A surface crowded with charge is awkward to bind: its side chains are well solvated, and a partner has to make up for the water it displaces. The site on this bacterial DUF5069 domain-containing protein is such a surface, with aspartates and glutamates along its helices and loops that mix acidic, basic and nonpolar groups. The binder is a 63-residue minibinder with an N-terminal loop and two helices.

Target sequence: MVDITALGEWATTFQQVYDRTVIRYRSGARDPATSFPEEDAKFLASIGCSPRELHDFVEDWCDDKVPTFETVLRITAIQRDYFLNELKGQPASTKSDSSSFPERDAELGGHRWLPRIIAKARAKLRGELPQDLMYSCGADRQFLKTTGLKAPEFLEVVRHAGNDDQKILAYVQEEGA

Starting binder sequence: QPPSTDHDYFQYKLRRRLKFLAEYEVKLKRELAEAGGDSKRRAELLAKIASAQKQRVEARAQQ

Backbone model:
Amino acid sequence: MVDITALGEWATTFQQVYDRTVIRYRSGARDPATSFPEEDAKFLASIGCSPRELHDFVEDWCDDKVPTFETVLRITAIQRDYFLNELKGQPASTKSDSSSFPERDAELGGHRWLPRIIAKARAKLRGELPQDLMYSCGADRQFLKTTGLKAPEFLEVVRHAGNDDQKILAYVQEEGA
Amino acid sequence: QPPSTDHDYFQYKLRRRLKFLAEYEVKLKRELAEAGGDSKRRAELLAKIASAQKQRVEARAQQ
Repeated sequence: MVDITALGEWATTFQQVYDRTVIRYRSGARDPATSFPEEDAKFLASIGCSPRELHDFVEDWCDDKVPTFETVLRITAIQRDYFLNELKGQPASTKSDSSSFPERDAELGGHRWLPRIIAKARAKLRGELPQDLMYSCGADRQFLKTTGLKAPEFLEVVRHAGNDDQKILAYVQEEGA
Repeated sequence: QPPSTDHDYFQYKLRRRLKFLAEYEVKLKRELAEAGGDSKRRAELLAKIASAQKQRVEARAQQ
């Protein structure tokens, strides 16, 4: 069990927003753009997140039981810290074009998918991920399983490496070895 | 069955949403036909039907 109090009061609020989003999903809500509580949306924006990002995690949990709330909280904590400390609380002005991301067959150091998940992780941190791409989607989870890394760990590795793909590759090779 | 790419994953999720919303709308319309003179229940069901219809339009636009 994750120690929510160690992350700060924002994590308790995030759990409440997540739980309300689960209730709405189970009651038939399938499009966060149509009806998402204004106060919950304002809270998500204050931590660098969006209703669509949260909805995607909740949808996958409700329908497929992955990722868990613990995983979502850890991803969100990293994204929040980056938003507040690296982006200085400034939201992205544009989203990336989904066609600009590396193709699914692109390789780095013999690892197919790795260039694509790196680009998605970077866009996730910057709040620039287009709405048809999801960090920790099914394909991301399949790839990460082969590396032994979990989605929050990989996001942290990408954040630490900045623009240096070779640092990321080295980490993937050490864990997969 | 989960798709193998993240674009396919988004379209898979949209198809699942559309299927749910279509079935939900049928269920709500059946409940409306059975509500009789309960005006509060009827108003609630009509609002849910309108919301489901709007969500279907938005999901189709994203395909």

Every structure and outcome here is computed, and none is measured in an experiment. Each candidate is built on the best design so far and compared with it, and only swaps that improve on it are carried forward.

## Candidate 1: Arg16Lys

Predicted binding strength for the Arg16Lys variant seems higher than for the starting design. In helix 1, the arginine rests against target Asp63 and forms salt bridges with it and target Asp64. Lysine keeps only the bridge to Asp63. Elsewhere, binder Lys13 gains a hydrogen bond to the backbone of target Asp56, and binder Gln55 loses its packing against target Thr34. These mixed changes do not clearly explain the gain. Lys16 is carried forward.

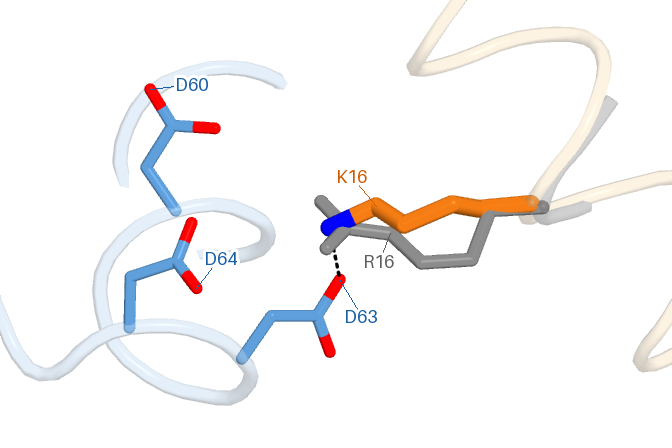
Arg16Lys beside target Asp60, Asp63 and Asp64, with the old side chain in gray, the new one in orange and target residues in blue. These views use one predicted model apiece and draw its polar contacts as dashes; a bond that most other predictions lack is treated as absent in the text.

## Candidate 2: Ala59Ile

There is reason to expect that Ala59Ile makes binding to the target stronger. Alanine at this helix 2 position has no lasting contact with the target, whereas isoleucine reaches target Arg30 and Asp31. Binder Gln62 also gains a hydrogen bond to that aspartate, and binder Phe10 meets target Gln131. The larger, branched side chain probably fills a gap against the target loop. Ile59 is kept.

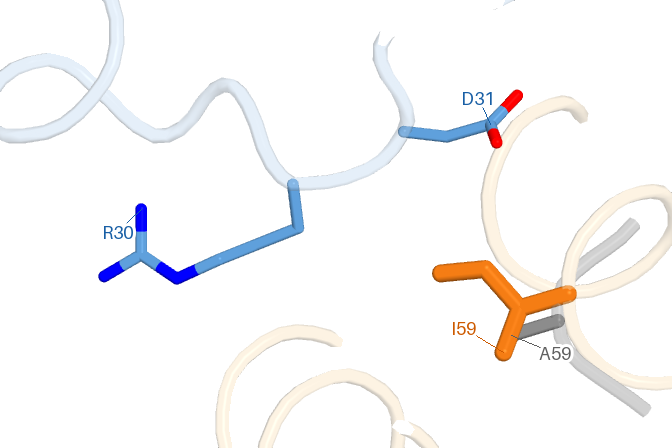
Ala59Ile with target Arg30 and Asp31.

## Candidate 3: Lys16Phe

Lys16Phe appears to impair predicted binding severely. The lysine pairs with target Asp63, and the variant cannot be placed reliably on the target, so its contacts are unknown. A bulky, uncharged ring is likely a poor partner for this cluster of carboxylates. Lys16 stays.

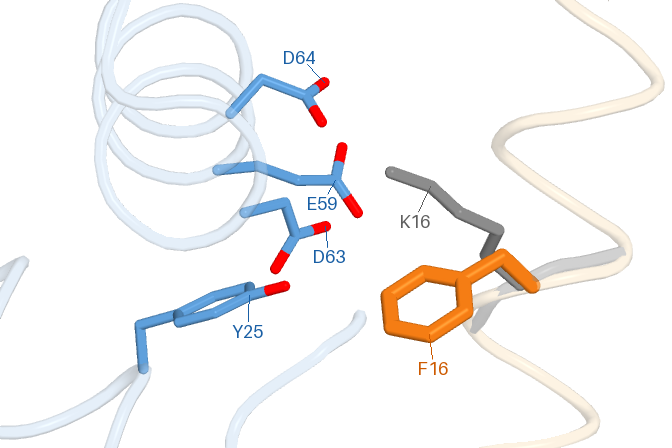
Lys16Phe laid onto the earlier design's pose, with target Tyr25, Glu59, Asp63 and Asp64.

## Candidate 4: Phe10Ser

Modelled binding strength for Phe10Ser seems level with the best design so far. The helix 1 phenylalanine lies against target Gln131 and Asp132. Serine still touches Asp132 and adds a hydrogen bond to its backbone, while binder Lys13 stops packing against target Glu59. The polar contact may make up for the lost ring, but the swap is not kept.

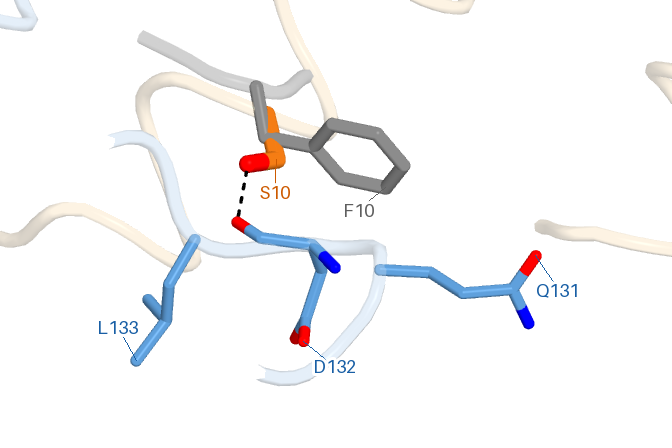
Phe10Ser with target Gln131, Asp132 and Leu133.

## Candidate 5: Arg17Gly

Arg17Gly is expected to make binding neither stronger nor weaker. From helix 1, the arginine lies along target Arg30 and Glu59 and forms salt bridges with target Asp56 and Glu59. Glycine only grazes Arg30. However, binder Lys16 takes over from binder Lys13 in pairing with Glu59, and binder Gln62 gains a hydrogen bond to target Arg52. This reshuffling may absorb the loss. Arg17 stays.

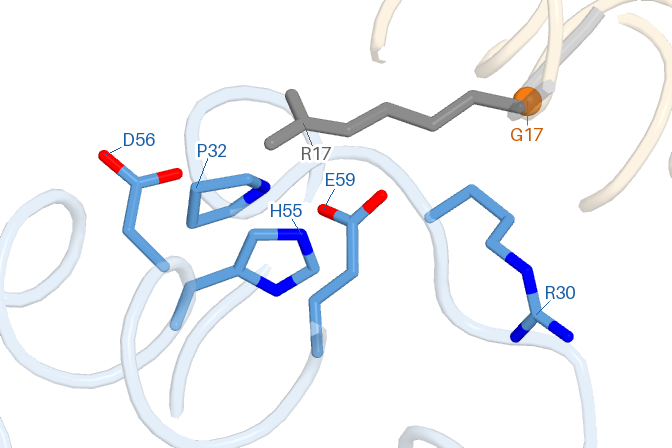
Arg17Gly with target Arg30, Asp56, Glu59 and their neighbours.

## Candidate 6: Glu58Val

Glu58Val appears to have no effect on computed binding. The helix 2 glutamate only brushes target Asp31 and Thr34. Valine settles against Asp31, but binder Gln62 loses its hydrogen bond there and binder Lys13 its packing with target Glu59. The gains and losses plausibly cancel, and the swap is set aside.

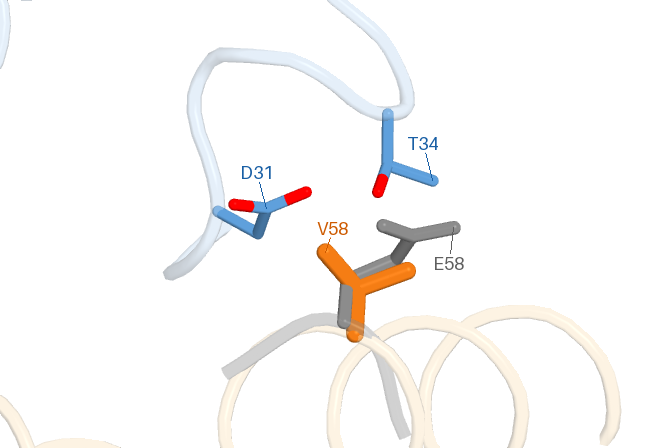
Glu58Val with target Asp31 and Thr34.

## Candidate 7: Gln55Ala

Predicted binding strength for Gln55Ala seems lower than for the best design so far. This helix 2 glutamine hydrogen-bonds to the backbone of target Arg30 and Asp31 and sits against target Asp31 and Thr34. Alanine hardly reaches Asp31, and binder Gln62 loses its bond to that residue too. The amide likely helps anchor helix 2 on the loop, which a methyl group cannot do. Gln55 stays.

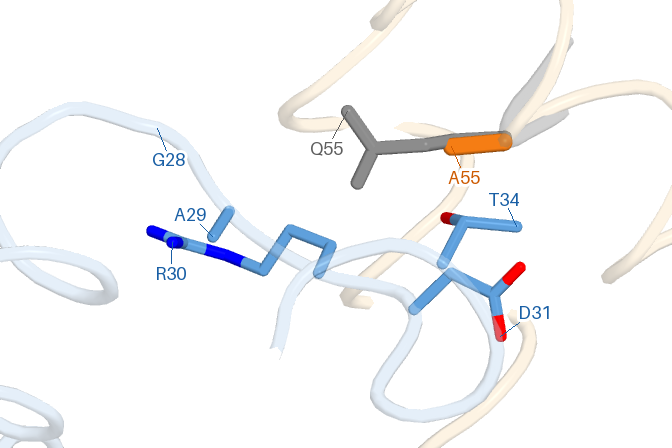
Gln55Ala with target Gly28, Ala29, Arg30, Asp31 and Thr34.

## Candidate 8: Thr5Gln/Leu21Glu

There is reason to expect that Thr5Gln/Leu21Glu makes binding much weaker. Beforehand, Thr5 in the binder's loop touches target Arg104, and Leu21 in helix 1 leans on target Arg30. The variant has no dependable placement. Trading a nonpolar contact for a carboxylate near an acidic surface could be costly, but neither swap is tested alone, so the blame cannot be assigned. Both are dropped.

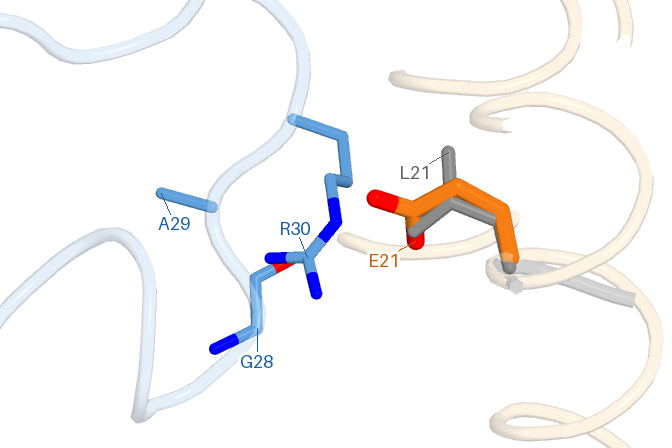
Leu21Glu laid onto the earlier design's pose, with target Gly28, Ala29 and Arg30.

## Candidate 9: Arg17Asp

Arg17Asp appears to impair modelled binding greatly. The arginine pairs with target Asp56 and Glu59, and with aspartate no trustworthy complex emerges. Because glycine is tolerated here, losing the arginine is not a sufficient explanation. Repulsion between the new carboxylate and the target's acids is the likelier cause. Arg17 is retained.

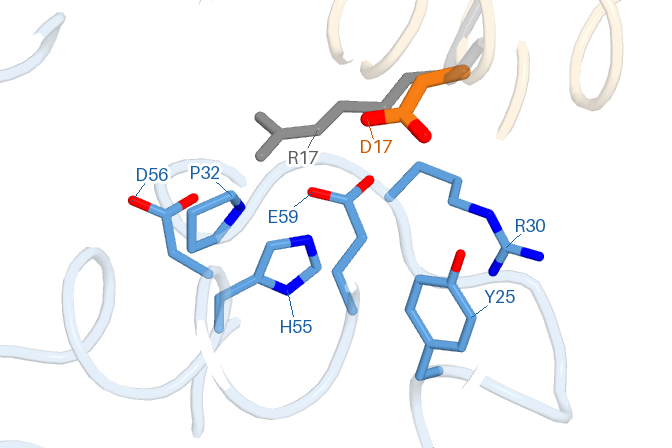
Arg17Asp laid onto the earlier design's pose, with target residues including Arg30, Asp56 and Glu59.

## Candidate 10: Tyr24Met

Computed binding strength for Tyr24Met seems on a par with the best design so far. The helix 1 tyrosine skims target Ser27 and Gly28. Methionine fits more closely against Gly28, while binder Lys13 and Lys54 lose packing with target Glu59 and Thr34, respectively. This edge of the interface seems to accept either side chain, and Tyr24 stays.

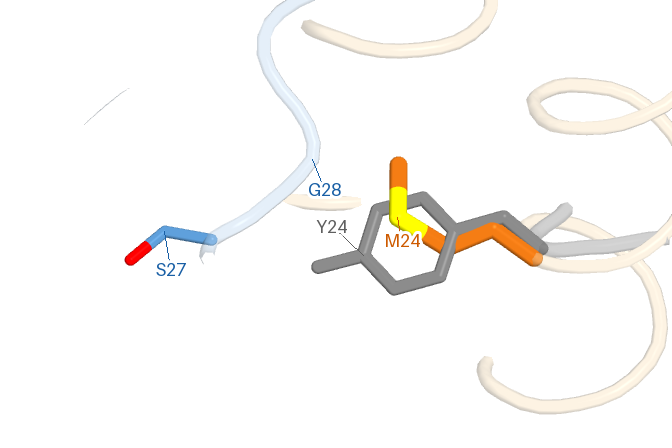
Tyr24Met with target Ser27 and Gly28.

## Candidate 11: Asp8Glu

Asp8Glu is expected to leave binding neither stronger nor weaker. Neither acid holds a steady contact with the target from this loop position, so lengthening the side chain at the same charge presumably changes little. Asp8 stays.

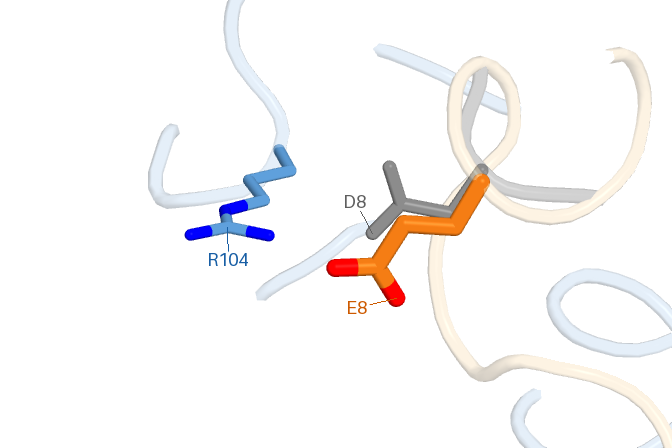
Asp8Glu with target Arg104.

## Candidate 12: Phe10Tyr

Phe10Tyr appears to have no effect on predicted binding. Either ring rests on target Gln131 and Asp132, and the added hydroxyl finds no hydrogen-bond partner on the target. Binder Lys13 again loses packing with target Glu59. Together with the serine result, this suggests a permissive position. Phe10 is retained.

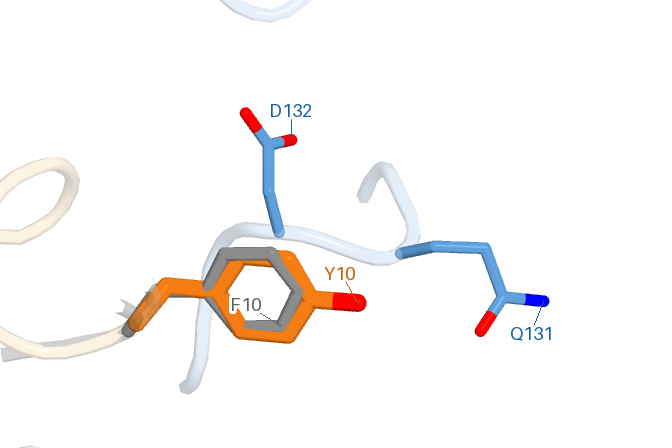
Phe10Tyr with target Gln131 and Asp132.

## Candidate 13: Tyr9Gly

Modelled binding strength for Tyr9Gly seems higher than for the best design so far. The tyrosine, at the end of the binder's loop, hydrogen-bonds to target Asp60 and Arg141 and lies against target Cys137 and Gly138. Glycine keeps none of this, so the contacts at this position do not explain the gain.

The neighbouring residue offers a clue. With glycine present, binder Asp8 occupies the target site that binder Asp6 holds in the starting design, so a more flexible backbone may let the loop seat itself differently. Gly9 is carried forward.

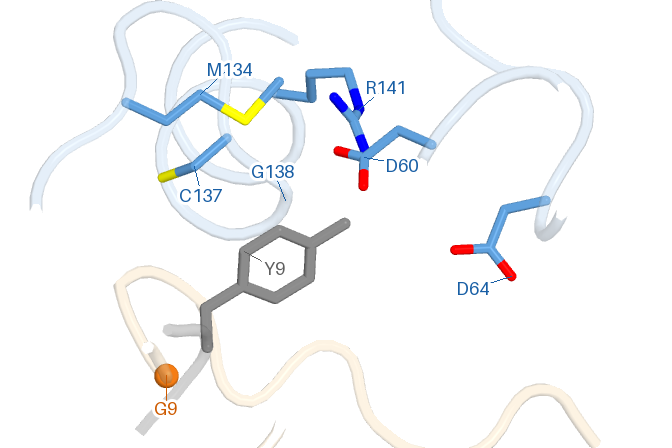
Tyr9Gly with target residues including Asp60, Cys137, Gly138 and Arg141.

## Candidate 14: Asp8Phe

There is reason to expect that Asp8Phe makes binding neither stronger nor weaker. Binder Asp8 now forms salt bridges with target Arg116 and Lys120 and nestles against target Trp113 and Leu133. Phenylalanine makes no persistent contact. The contacts leave unexplained why giving up well-matched charge pairs costs so little. Asp8 stays.

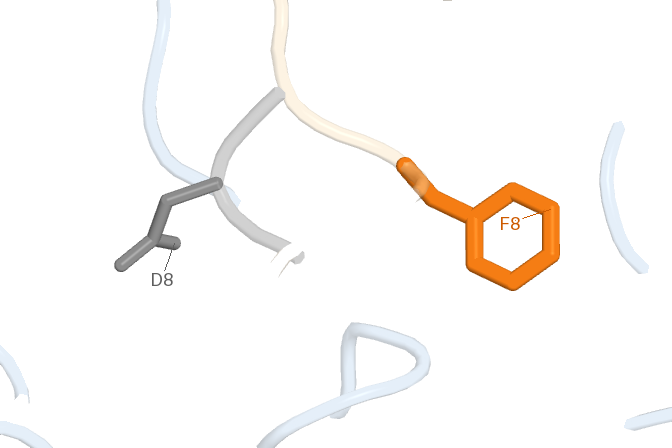
Asp8Phe with the old binder laid onto the new pose and no target residue close enough to draw.

## Candidate 15: Lys48Met

Lys48Met appears to leave computed binding unchanged. Neither side chain engages the target from this part of helix 2. Binder His7 gains a hydrogen bond to target Glu103 and touches target Arg104 and Arg116, but these additions in the loop bring no evident benefit. The swap is not kept.

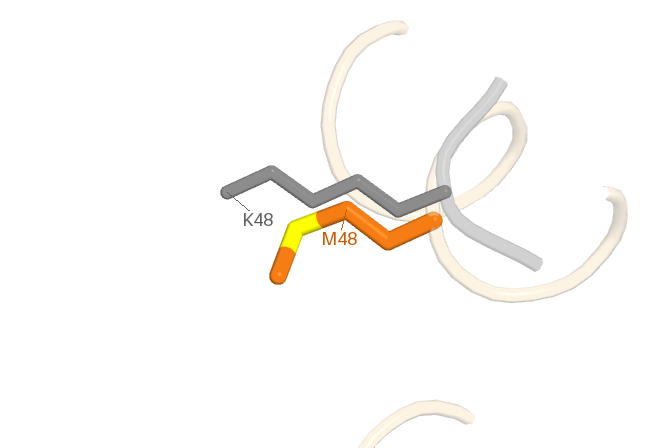
Lys48Met, with no target residue near enough to draw.

## Candidate 16: Asp8Leu

Predicted binding strength for Asp8Leu seems level with the best design so far. Leucine gives up the salt bridges to target Arg116 and Lys120 and only just reaches target Gly138. The binder shifts on the target, and its Asp6 comes to rest against target Arg104. The loop may have several comparably good arrangements, which would fit the tolerance of every swap tried here. Asp8 remains.

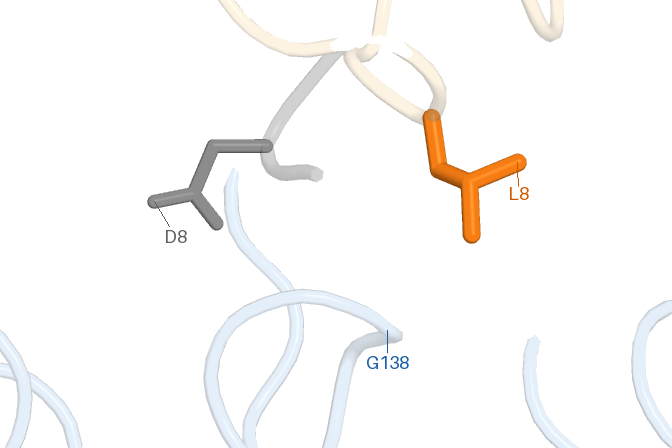
Asp8Leu near target Gly138, with the old binder laid onto the new pose.

## Candidate 17: Pro2Asn/Glu58Ser

There is reason to expect that Pro2Asn/Glu58Ser makes binding stronger. Binder position 2, in the loop, has no stable target contact before or after. In helix 2, Glu58 by now presses its negative charge close to target Asp31, and serine replaces this with a hydrogen bond. The binder's loop also gains hydrogen bonds to target Arg104, from His7 and the backbone of Pro3.

Turning repulsion into a hydrogen bond is an attractive explanation, and valine, which cannot make that bond, brings no gain. Yet removing a proline could also free the loop, so neither swap can take the credit alone. Both are carried forward.

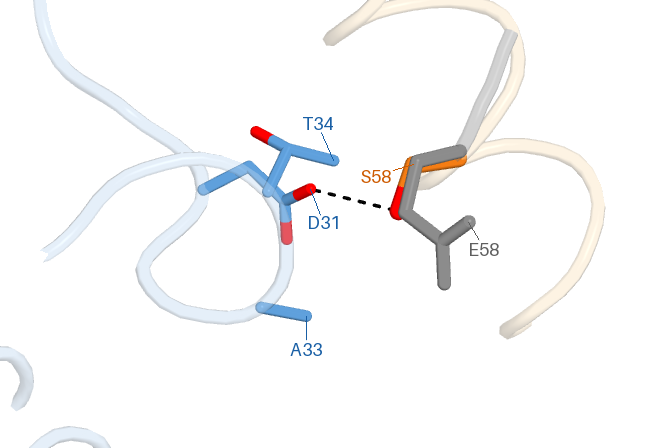
Glu58Ser with target Asp31, Ala33 and Thr34.

## Candidate 18: Lys13Ala

Lys13Ala appears to impair predicted binding sharply. The helix 1 lysine forms salt bridges with target Glu59 and Asp60, and alanine reaches neither. The binder moves, and its Pro3 and His7 lose their hydrogen bonds to target Arg104. The lysine probably holds helix 1 in register on the acidic patch and thereby helps position the loop. Lys13 stays.

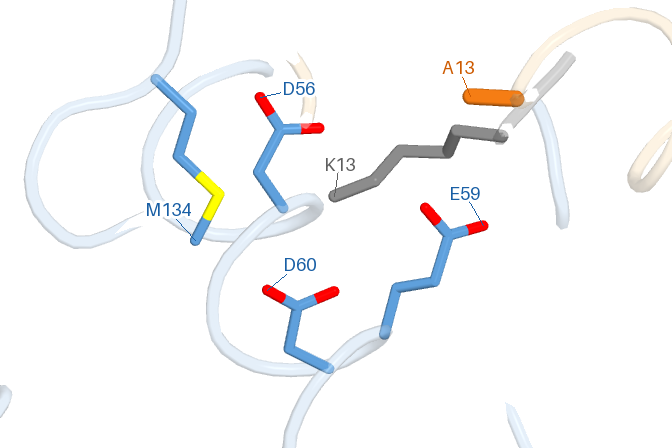
Lys13Ala with target Asp56, Glu59, Asp60 and Met134.

## Candidate 19: Lys16Arg

Modelled binding strength for Lys16Arg seems level with the best design so far. Arginine keeps the salt bridge to target Asp63, packs against it and restores the bridge to target Asp64. Reversing the first swap thus carries no clear cost, which suggests that lysine's earlier advantage depends on the surrounding design. Lys16 is retained.

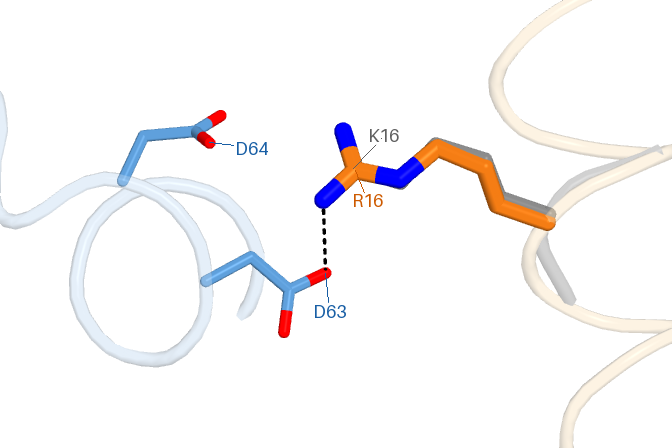
Lys16Arg with target Asp63 and Asp64.

## The resulting design

The best design overall is candidate 17, which carries Pro2Asn/Tyr9Gly/Arg16Lys/Glu58Ser/Ala59Ile. Its predicted binding is far better than that of the start, and its interface is modelled with confidence.

Final binder sequence: QNPSTDHDGFQYKLRKRLKFLAEYEVKLKRELAEAGGDSKRRAELLAKIASAQKQRVSIRAQQ

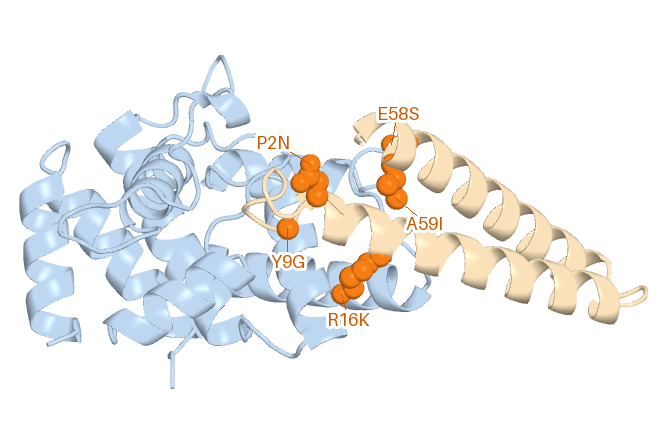
The whole final complex, with the target in pale blue, the binder in pale orange and side chains that differ from the start as orange spheres.

## What this target wants from a binder

The predictions favor positive charge on helix 1, facing target Asp56, Glu59, Asp60 and Asp63. Binder Lys13 is central, and position 16 does well with lysine or arginine. Binder Arg17 suits the same patch, although glycine can replace it. The changes to avoid are alanine at 13, phenylalanine at 16 and aspartate at 17. Binder Phe20 and Leu21 cover target Arg30, and keeping the leucine is prudent, though the evidence comes only from a paired swap.

On helix 2, the predictions favor a close fit to the target loop around Arg30 and Asp31: glutamine at 55 to bond with the backbone, and isoleucine rather than alanine at 59. A small hydrogen-bond donor at 58 fits too, with its benefit seen only alongside binder Asn2.

In the binder's loop, glycine is favored over tyrosine at 9, while binder positions 8, 10, 24 and 48 accept every swap tried. A residue with extensive modelled contacts can therefore still be dispensable, and the priorities are matching charge at the acidic patch and keeping helix 2 seated on its target loop.